# Nanobody replacements against a BolA family protein

The target is a BolA family protein from Candidatus Bealeia paramacronuclearis.

Target sequence: MKKIHSKMPMREKIEKKLKTALDPQSLEVIDESHLHQGHSGSKSSGETHYFVRIGSAVFKNMNRIQQHRKVYEVLERELQSGVHALRIEVIAEA

Starting nanobody, numbered sequentially rather than by an antibody scheme: QVQLQESGGGLVQPGGSLRLSCAASGLIFRGNFMSWYRQAPGKERELVATTMRLDGFTQYADSVKGRFTISRDNAKNTVSLQMNSLKPEDTAVYYCNLEELVGGKWYDYWGQGTQVTVSS

Here is the predicted structure of the unmutated complex.
Amino acid sequence: MKKIHSKMPMREKIEKKLKTALDPQSLEVIDESHLHQGHSGSKSSGETHYFVRIGSAVFKNMNRIQQHRKVYEVLERELQSGVHALRIEVIAEA
Amino acid sequence: QVQLQESGGGLVQPGGSLRLSCAASGLIFRGNFMSWYRQAPGKERELVATTMRLDGFTQYADSVKGRFTISRDNAKNTVSLQMNSLKPEDTAVYYCNLEELVGGKWYDYWGQGTQVTVSS
């Protein structure tokens, strides 16, 4: 088992967890922290604001609230440790 | 645990406005939704508006879309509902709800409700 969880860049950690949990056909994870410099939501110089664009069969029978809840469930630890904002766009299946 | 306190209800004429407020206190985790529900006499409780702490996501019932605006102040753990162009059918008890994710499970907390009466 890998022991380097604290050193993986947050964007890569988010991407890996979403891939593993949701098997998406489409996934894009963007660090948007630089767009919020000087705002109260930034506790560090980076890695606090993310945009996730994701499409997955897991979302097929979910409404928008359920889709957002599912992403939150996958990323619970990241949301508790450093992520301050998470924009989510769920893509219709291709 | 989490406690919720609503305020701002009252009696208003059709076409009027009210602003509801809900303050949340206690240990609150970042993965949360705050919502307003309402229940008219003899009716089921229905979702009016919801917002997520971290996403900027908002969703409104069709019956209030364009008239009501949900907003939140994360620093104060407060959610507000600006209700414009009020109609008699908006008369109900309005409840604040917080739903949060802790250890892979979602937990609900409810306020005691505030009465909104829209009467000609």

All structures and binding effects here are predictions from modelled interfaces, not measurements.

1. If the starting nanobody, the first working design, acquires F29Y, which way is binding predicted to move? Downward, most likely. In CDR1, the binder's F29 only grazes target Q80. Tyrosine adds just a hydroxyl to the ring, yet the mutant cannot be placed reliably on the target. So light a contact does not explain the loss, and F29 stays.

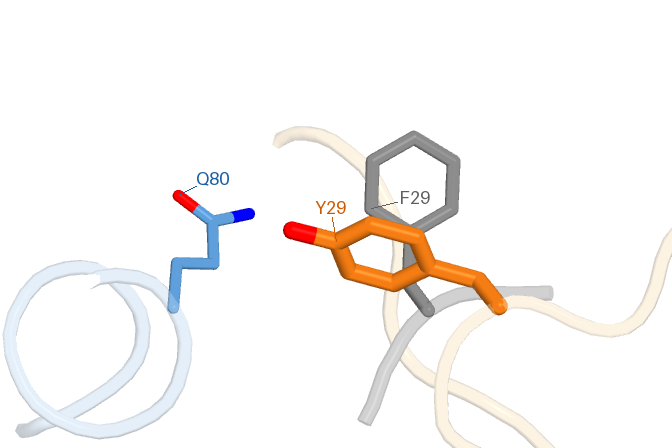
F29Y beside target Q80, with the old side chain gray, the new one orange and target residues blue, as in all the close-ups. In every panel, a dashed line is a polar contact in that particular model; the text counts only contacts that most of the models share.

2. Is the nanobody predicted to bind worse after V102L than the working design does? No, about the same. V102 in CDR3 brushes target E76, and the longer leucine also reaches target Q80, but both contacts are faint. Extra hydrocarbon seems to gain little beside these polar side chains, and the replacement is not kept.

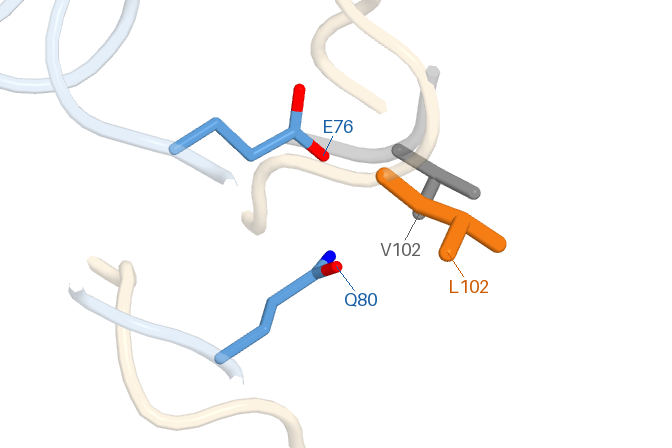
V102L with target E76 and Q80.

3. Is D55S likely to harm binding? Yes, it is predicted to be harmful. The binder's D55, in CDR2, hydrogen-bonds to target H68 and to the backbone of target I88. Serine is shorter and uncharged, so it may be unable to supply those bonds in this loop. The mutant has no dependable modelled position, and the working design is unchanged.

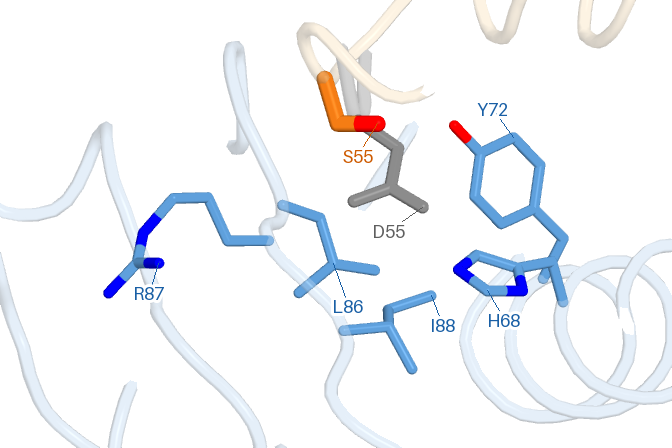
D55S laid onto the earlier design's pose, with target H68, Y72, L86, R87 and I88.

4. Would the L54G mutant be a stronger or a weaker candidate for binding? Stronger, the prediction suggests. L54 in CDR2 only skims target Y72, L79, H84 and L86, while glycine lies lightly against target A85 and L86. The gains appear in CDR1: binder F29 now rests against target Q80, and binder R30 lies against target L79 and hydrogen-bonds to the backbone of target S81. Removing a poorly fitting side chain may let both loops settle closer. This mutant becomes the working design.

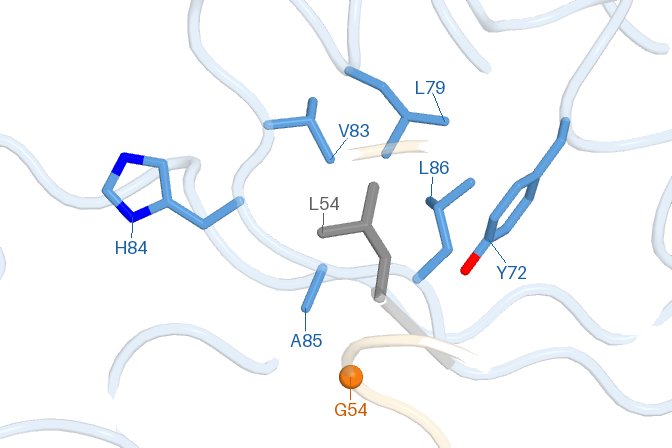
L54G with target Y72, L79, V83, H84, A85 and L86.

5. Suppose the working design acquires M52L/T58W/W106A: where does predicted binding go? Sharply downward. Beforehand, CDR2's M52 sits against target H68 and Y72, and the backbone of binder T58 hydrogen-bonds to target R64. In CDR3, W106 covers target R69, Y72 and E73 and hydrogen-bonds to E73. The mutant finds no convincing fit and is dropped. Losing the broad indole ring is a plausible cause, but the three replacements are not separated here.

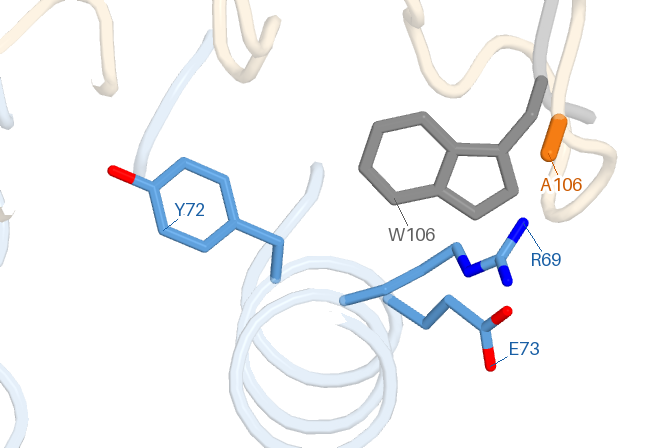
W106A with target R69, Y72 and E73.

6. Does N32M make a poorer binder than the working design? Yes, it is predicted to bind worse. N32 in CDR1 has only glancing contact with target Y72, whereas methionine presses against target Y72 and L79. However, binder R30 loses its hydrogen bond to the target S81 backbone and its packing against target H84. The new nonpolar contact may come at the cost of displacing a useful neighbour, so N32 remains.

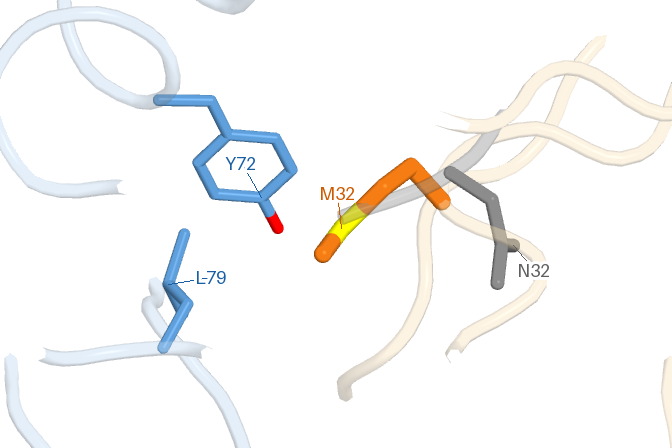
N32M with target Y72 and L79.

7. Should R53S be expected to hurt binding? No, it is likely neutral. R53 in CDR2 hydrogen-bonds through its backbone to target Y72 and through its side chain to the backbone of target H84. Serine keeps the backbone bond and exchanges the other for a side-chain bond to Y72. The trade appears even, and the working design retains R53.

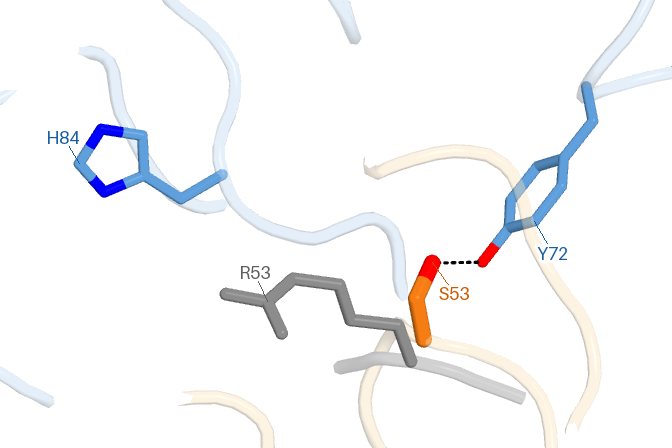
R53S with target Y72 and H84.

8. Does G31N give a stronger or a weaker candidate? Weaker, as modelled. G31 in CDR1 sits just within reach of target Y72 and L79, and asparagine brushes target E76, L79 and Q80. Binder Q59 gains packing against target R64, but the binder's F29 and R30 lose the very contacts that arrived with L54G. A side chain here may shift CDR1 in this design, and it is not adopted.

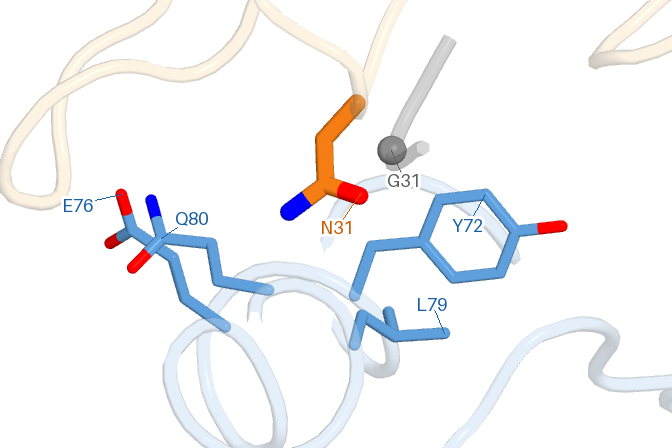
G31N with target Y72, E76, L79 and Q80.

9. With R30K/G56K/W106F added to the working design, which direction would binding take? Steeply downward, by prediction. Binder R30 lies against target L79 and H84 and hydrogen-bonds to H84 and the L79 and S81 backbones, a network lysine would struggle to copy. G56 in CDR2 has no lasting contact, and phenylalanine cannot make the hydrogen bond from binder W106 to target E73. The mutant has no trustworthy placement, so the blame cannot be assigned, and none of the replacements is kept.

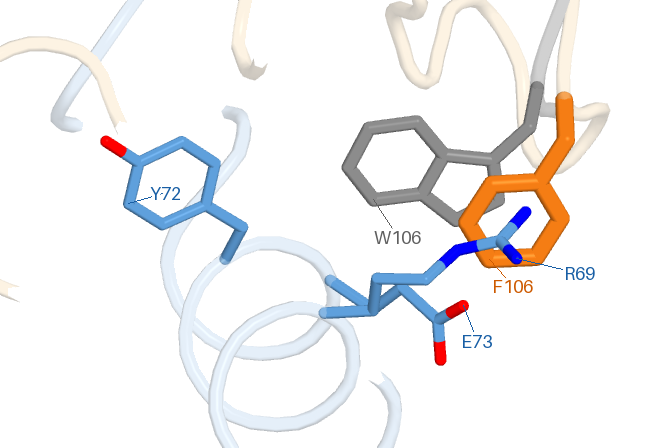
W106F laid onto the earlier design's pose, with target R69, Y72 and E73.

10. Is the nanobody a worse binder after F33W/D55W/F57T? Yes, it is predicted to be far worse. F33 in CDR1 rests on target I65 and R69, and F57 in CDR2 on target R64, I65 and H68. Binder D55 lies along target L86 and R87 and bonds to the I88 backbone. The tryptophans may crowd the interface while threonine removes aromatic cover, though no reliable complex emerges to show this. The working design stands.

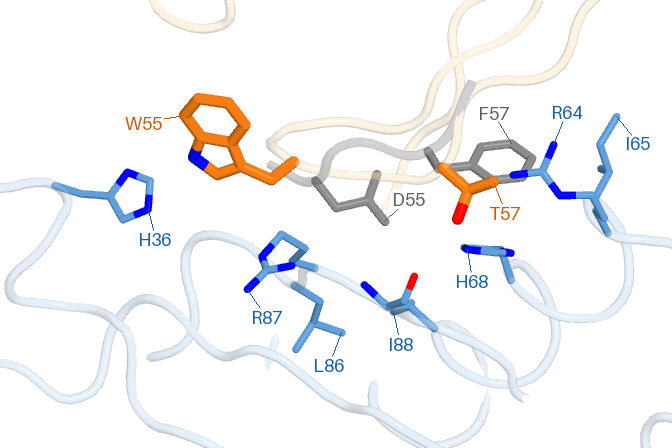
D55W/F57T laid onto the earlier design's pose, with target H36, R64, I65, H68, L86, R87 and I88.

11. Is D55S likely to be harmful now that the binder carries G54? Yes, and the predicted harm is large. Aspartate supplies packing against target L86 and R87 and a hydrogen bond to the target I88 backbone. With serine, the binding geometry is again uncertain. The neighbouring glycine is evidently not enough to accommodate this replacement, and the mutant is set aside.

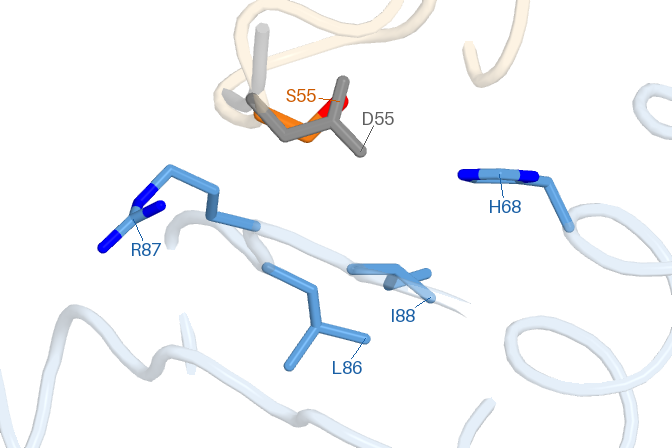
D55S laid onto the earlier design's pose, with target H68, L86, R87 and I88.

12. Would R30G/N32I/V102Q be a stronger or a weaker candidate than the working design? Weaker, the computation suggests. Glycine gives up the hold of binder R30 on target L79, S81 and H84. Binder I32 gains packing against target Y72, while binder Q102, like valine, only grazes target E76. Binder F29 also loses its packing against target Q80, and binder R53 its bond to the target H84 backbone. The losses seem to outweigh the gain, and nothing carries forward.

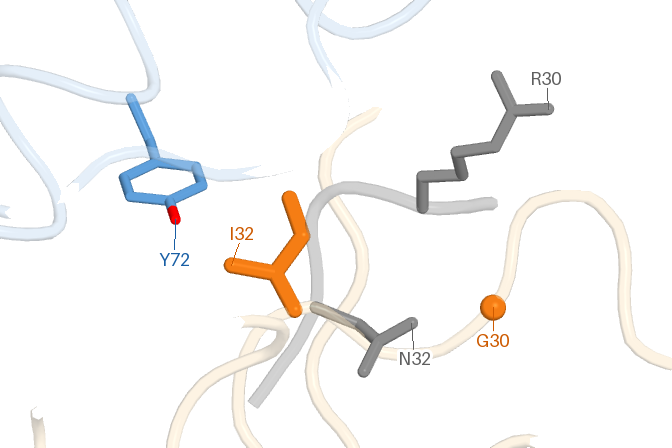
R30G/N32I with target Y72, the old binder laid onto the new pose.

13. If the working design takes on M52L/D55S/G103R, which way should binding move? Strongly upward, as predicted. Binder L52 keeps methionine's packing against target H68 and Y72, and R103 in CDR3 keeps glycine's backbone bond to target E76. Binder S55 gives up the bond to target I88 and only skims target Y72, L86 and R87. Binder R53 loses its bond to target H84, but binder G54 gains a backbone-to-backbone hydrogen bond with target L86. Since D55S alone is unfavourable, its effect appears to depend on its companions, perhaps because L52 and S55 together reseat CDR2. All three enter the working design.

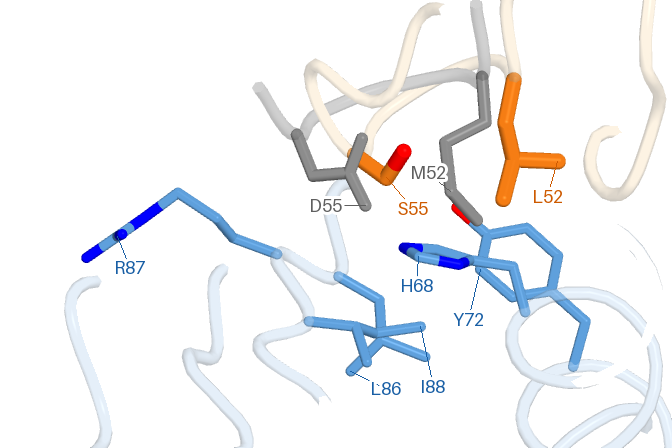
M52L/D55S with target H68, Y72, L86, R87 and I88.

14. Does G56D leave the nanobody binding worse than this working design? No, it is predicted to bind better. Binder G56 has no persistent contact, whereas aspartate lies against target R87 and forms a salt bridge with it. Binder S55 also gains a hydrogen bond to the target L86 backbone. Pairing opposite charges probably helps secure CDR2 along the target's strand, and G56D is carried forward.

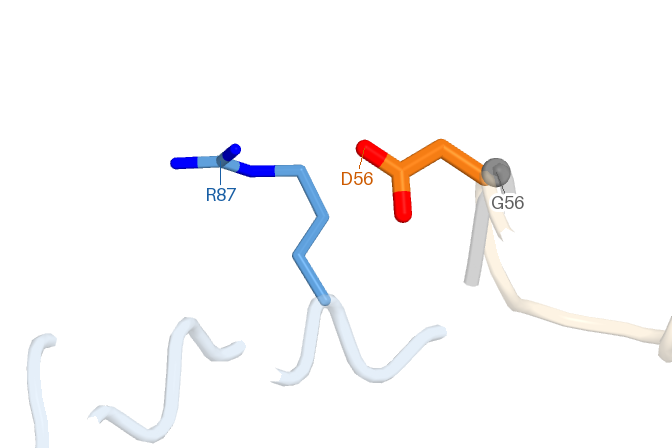
G56D with target R87.

15. Is the reversal R103G likely to damage binding? No, its predicted effect is neutral. Either binder residue hydrogen-bonds to target E76 through its backbone, so the arginine side chain seems dispensable. This points to the CDR2 pair as the likelier source of the gain in mutant 13. The working design keeps R103.

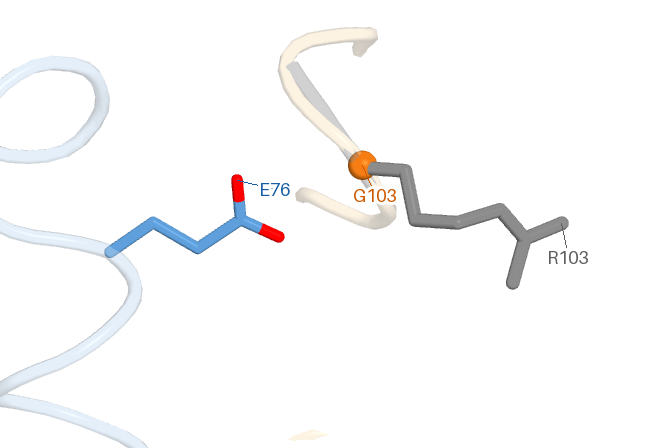
R103G with target E76.

16. Is the F29S/G54I/R103S mutant a stronger or a weaker candidate? Much weaker, according to the prediction. Binder S29 loses phenylalanine's faint contact with target Q80, and binder S103 preserves the backbone bond to target E76. Binder I54 keeps the backbone bond with target L86 and adds packing against target Y72, L79, H84 and A85. Yet binder R53 loses its backbone bond to target Y72, and binder D56 its salt bridge with target R87. Bulk at position 54 may wedge the loop out of place, consistent with L54G, although G54I is not tested alone. The mutant is discarded.

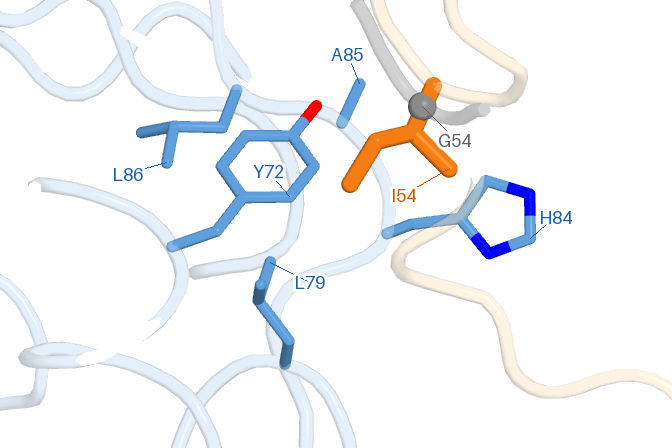
G54I with target Y72, L79, H84, A85 and L86.

17. Were the working design to acquire E99L, where would predicted binding move? Probably nowhere; it stays flat. E99 in CDR3 forms a salt bridge with target R69, and leucine instead rests against that arginine. Nonpolar contact may make up for the lost charge pair, since arginine has a hydrocarbon stem as well as a charged tip. E99 is retained.

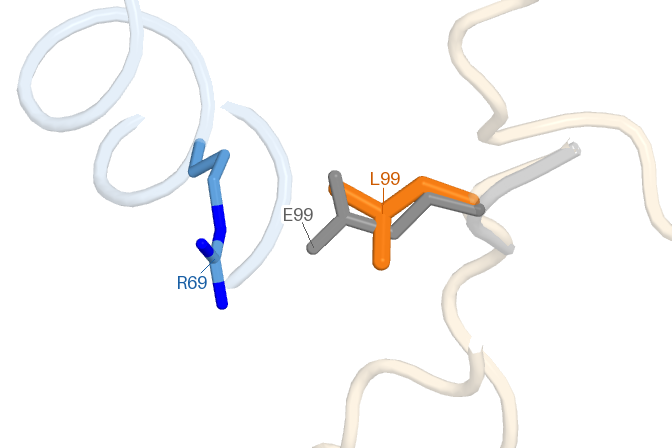
E99L with target R69.

18. Is binding worse after G31N/R53S/T58I than in the working design? No, it is computed to be about the same. Binder N31 makes fuller contact with target Y72 than glycine does, and binder S53 keeps the backbone bond to Y72. Binder I58 brushes target R64, where threonine now has no stable contact. The earlier cost of G31N is not apparent, perhaps because of the altered CDR2 or the accompanying replacements. The working design is unchanged.

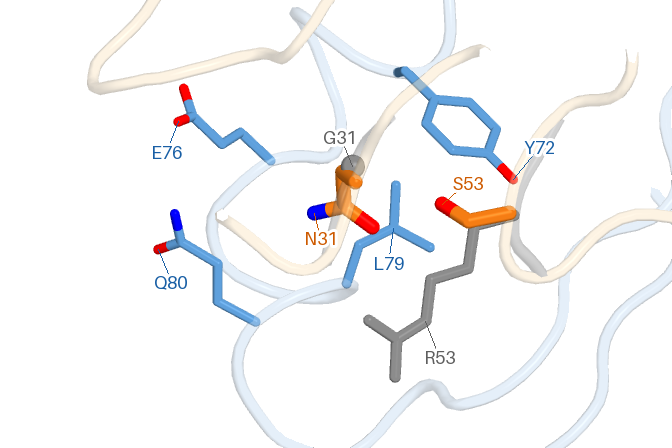
G31N/R53S with target Y72, E76, L79 and Q80.

The best design overall is mutant 14, which carries M52L/L54G/D55S/G56D/G103R. Its interface is modelled with confidence, and it is predicted to bind far better than the starting nanobody.

Final sequence: QVQLQESGGGLVQPGGSLRLSCAASGLIFRGNFMSWYRQAPGKERELVATTLRGSDFTQYADSVKGRFTISRDNAKNTVSLQMNSLKPEDTAVYYCNLEELVRGKWYDYWGQGTQVTVSS

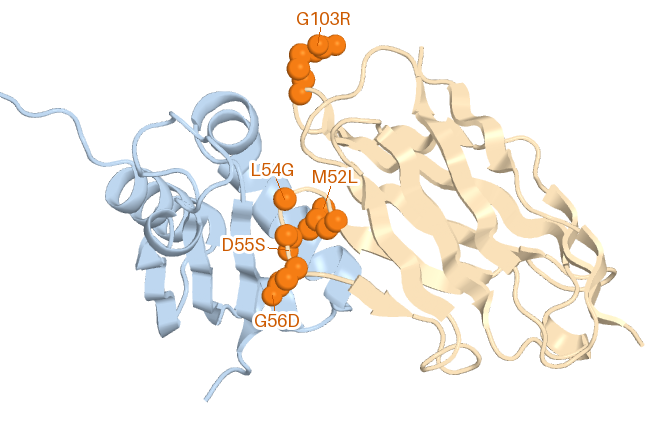
The whole final complex, with the target pale blue, the binder pale orange and side chains that differ from the start as orange spheres.

Over the target's helical surface, the predictions favor a largely aromatic and nonpolar cover. Binder F33, T50, F57 and Q59 surround target I65, binder L52 meets target H68 and Y72, and binder L101 and W106 cover target Y72 and E73. The backbones of binder residues 103 and 104 bond to target E76. Binder position 103 accepts glycine or arginine, and position 99 glutamate or leucine.

Along the target's strand, they favor a compact CDR2, with G54 and S55 bonding to the backbone of target L86 and an acidic D56 pairing with target R87. They disfavor bulk at binder position 54, D55S on its own, and CDR1 replacements that gain packing at the expense of existing contacts. Binder F33, F57 and W106 are best preserved, though the evidence against changing them comes only from combined replacements.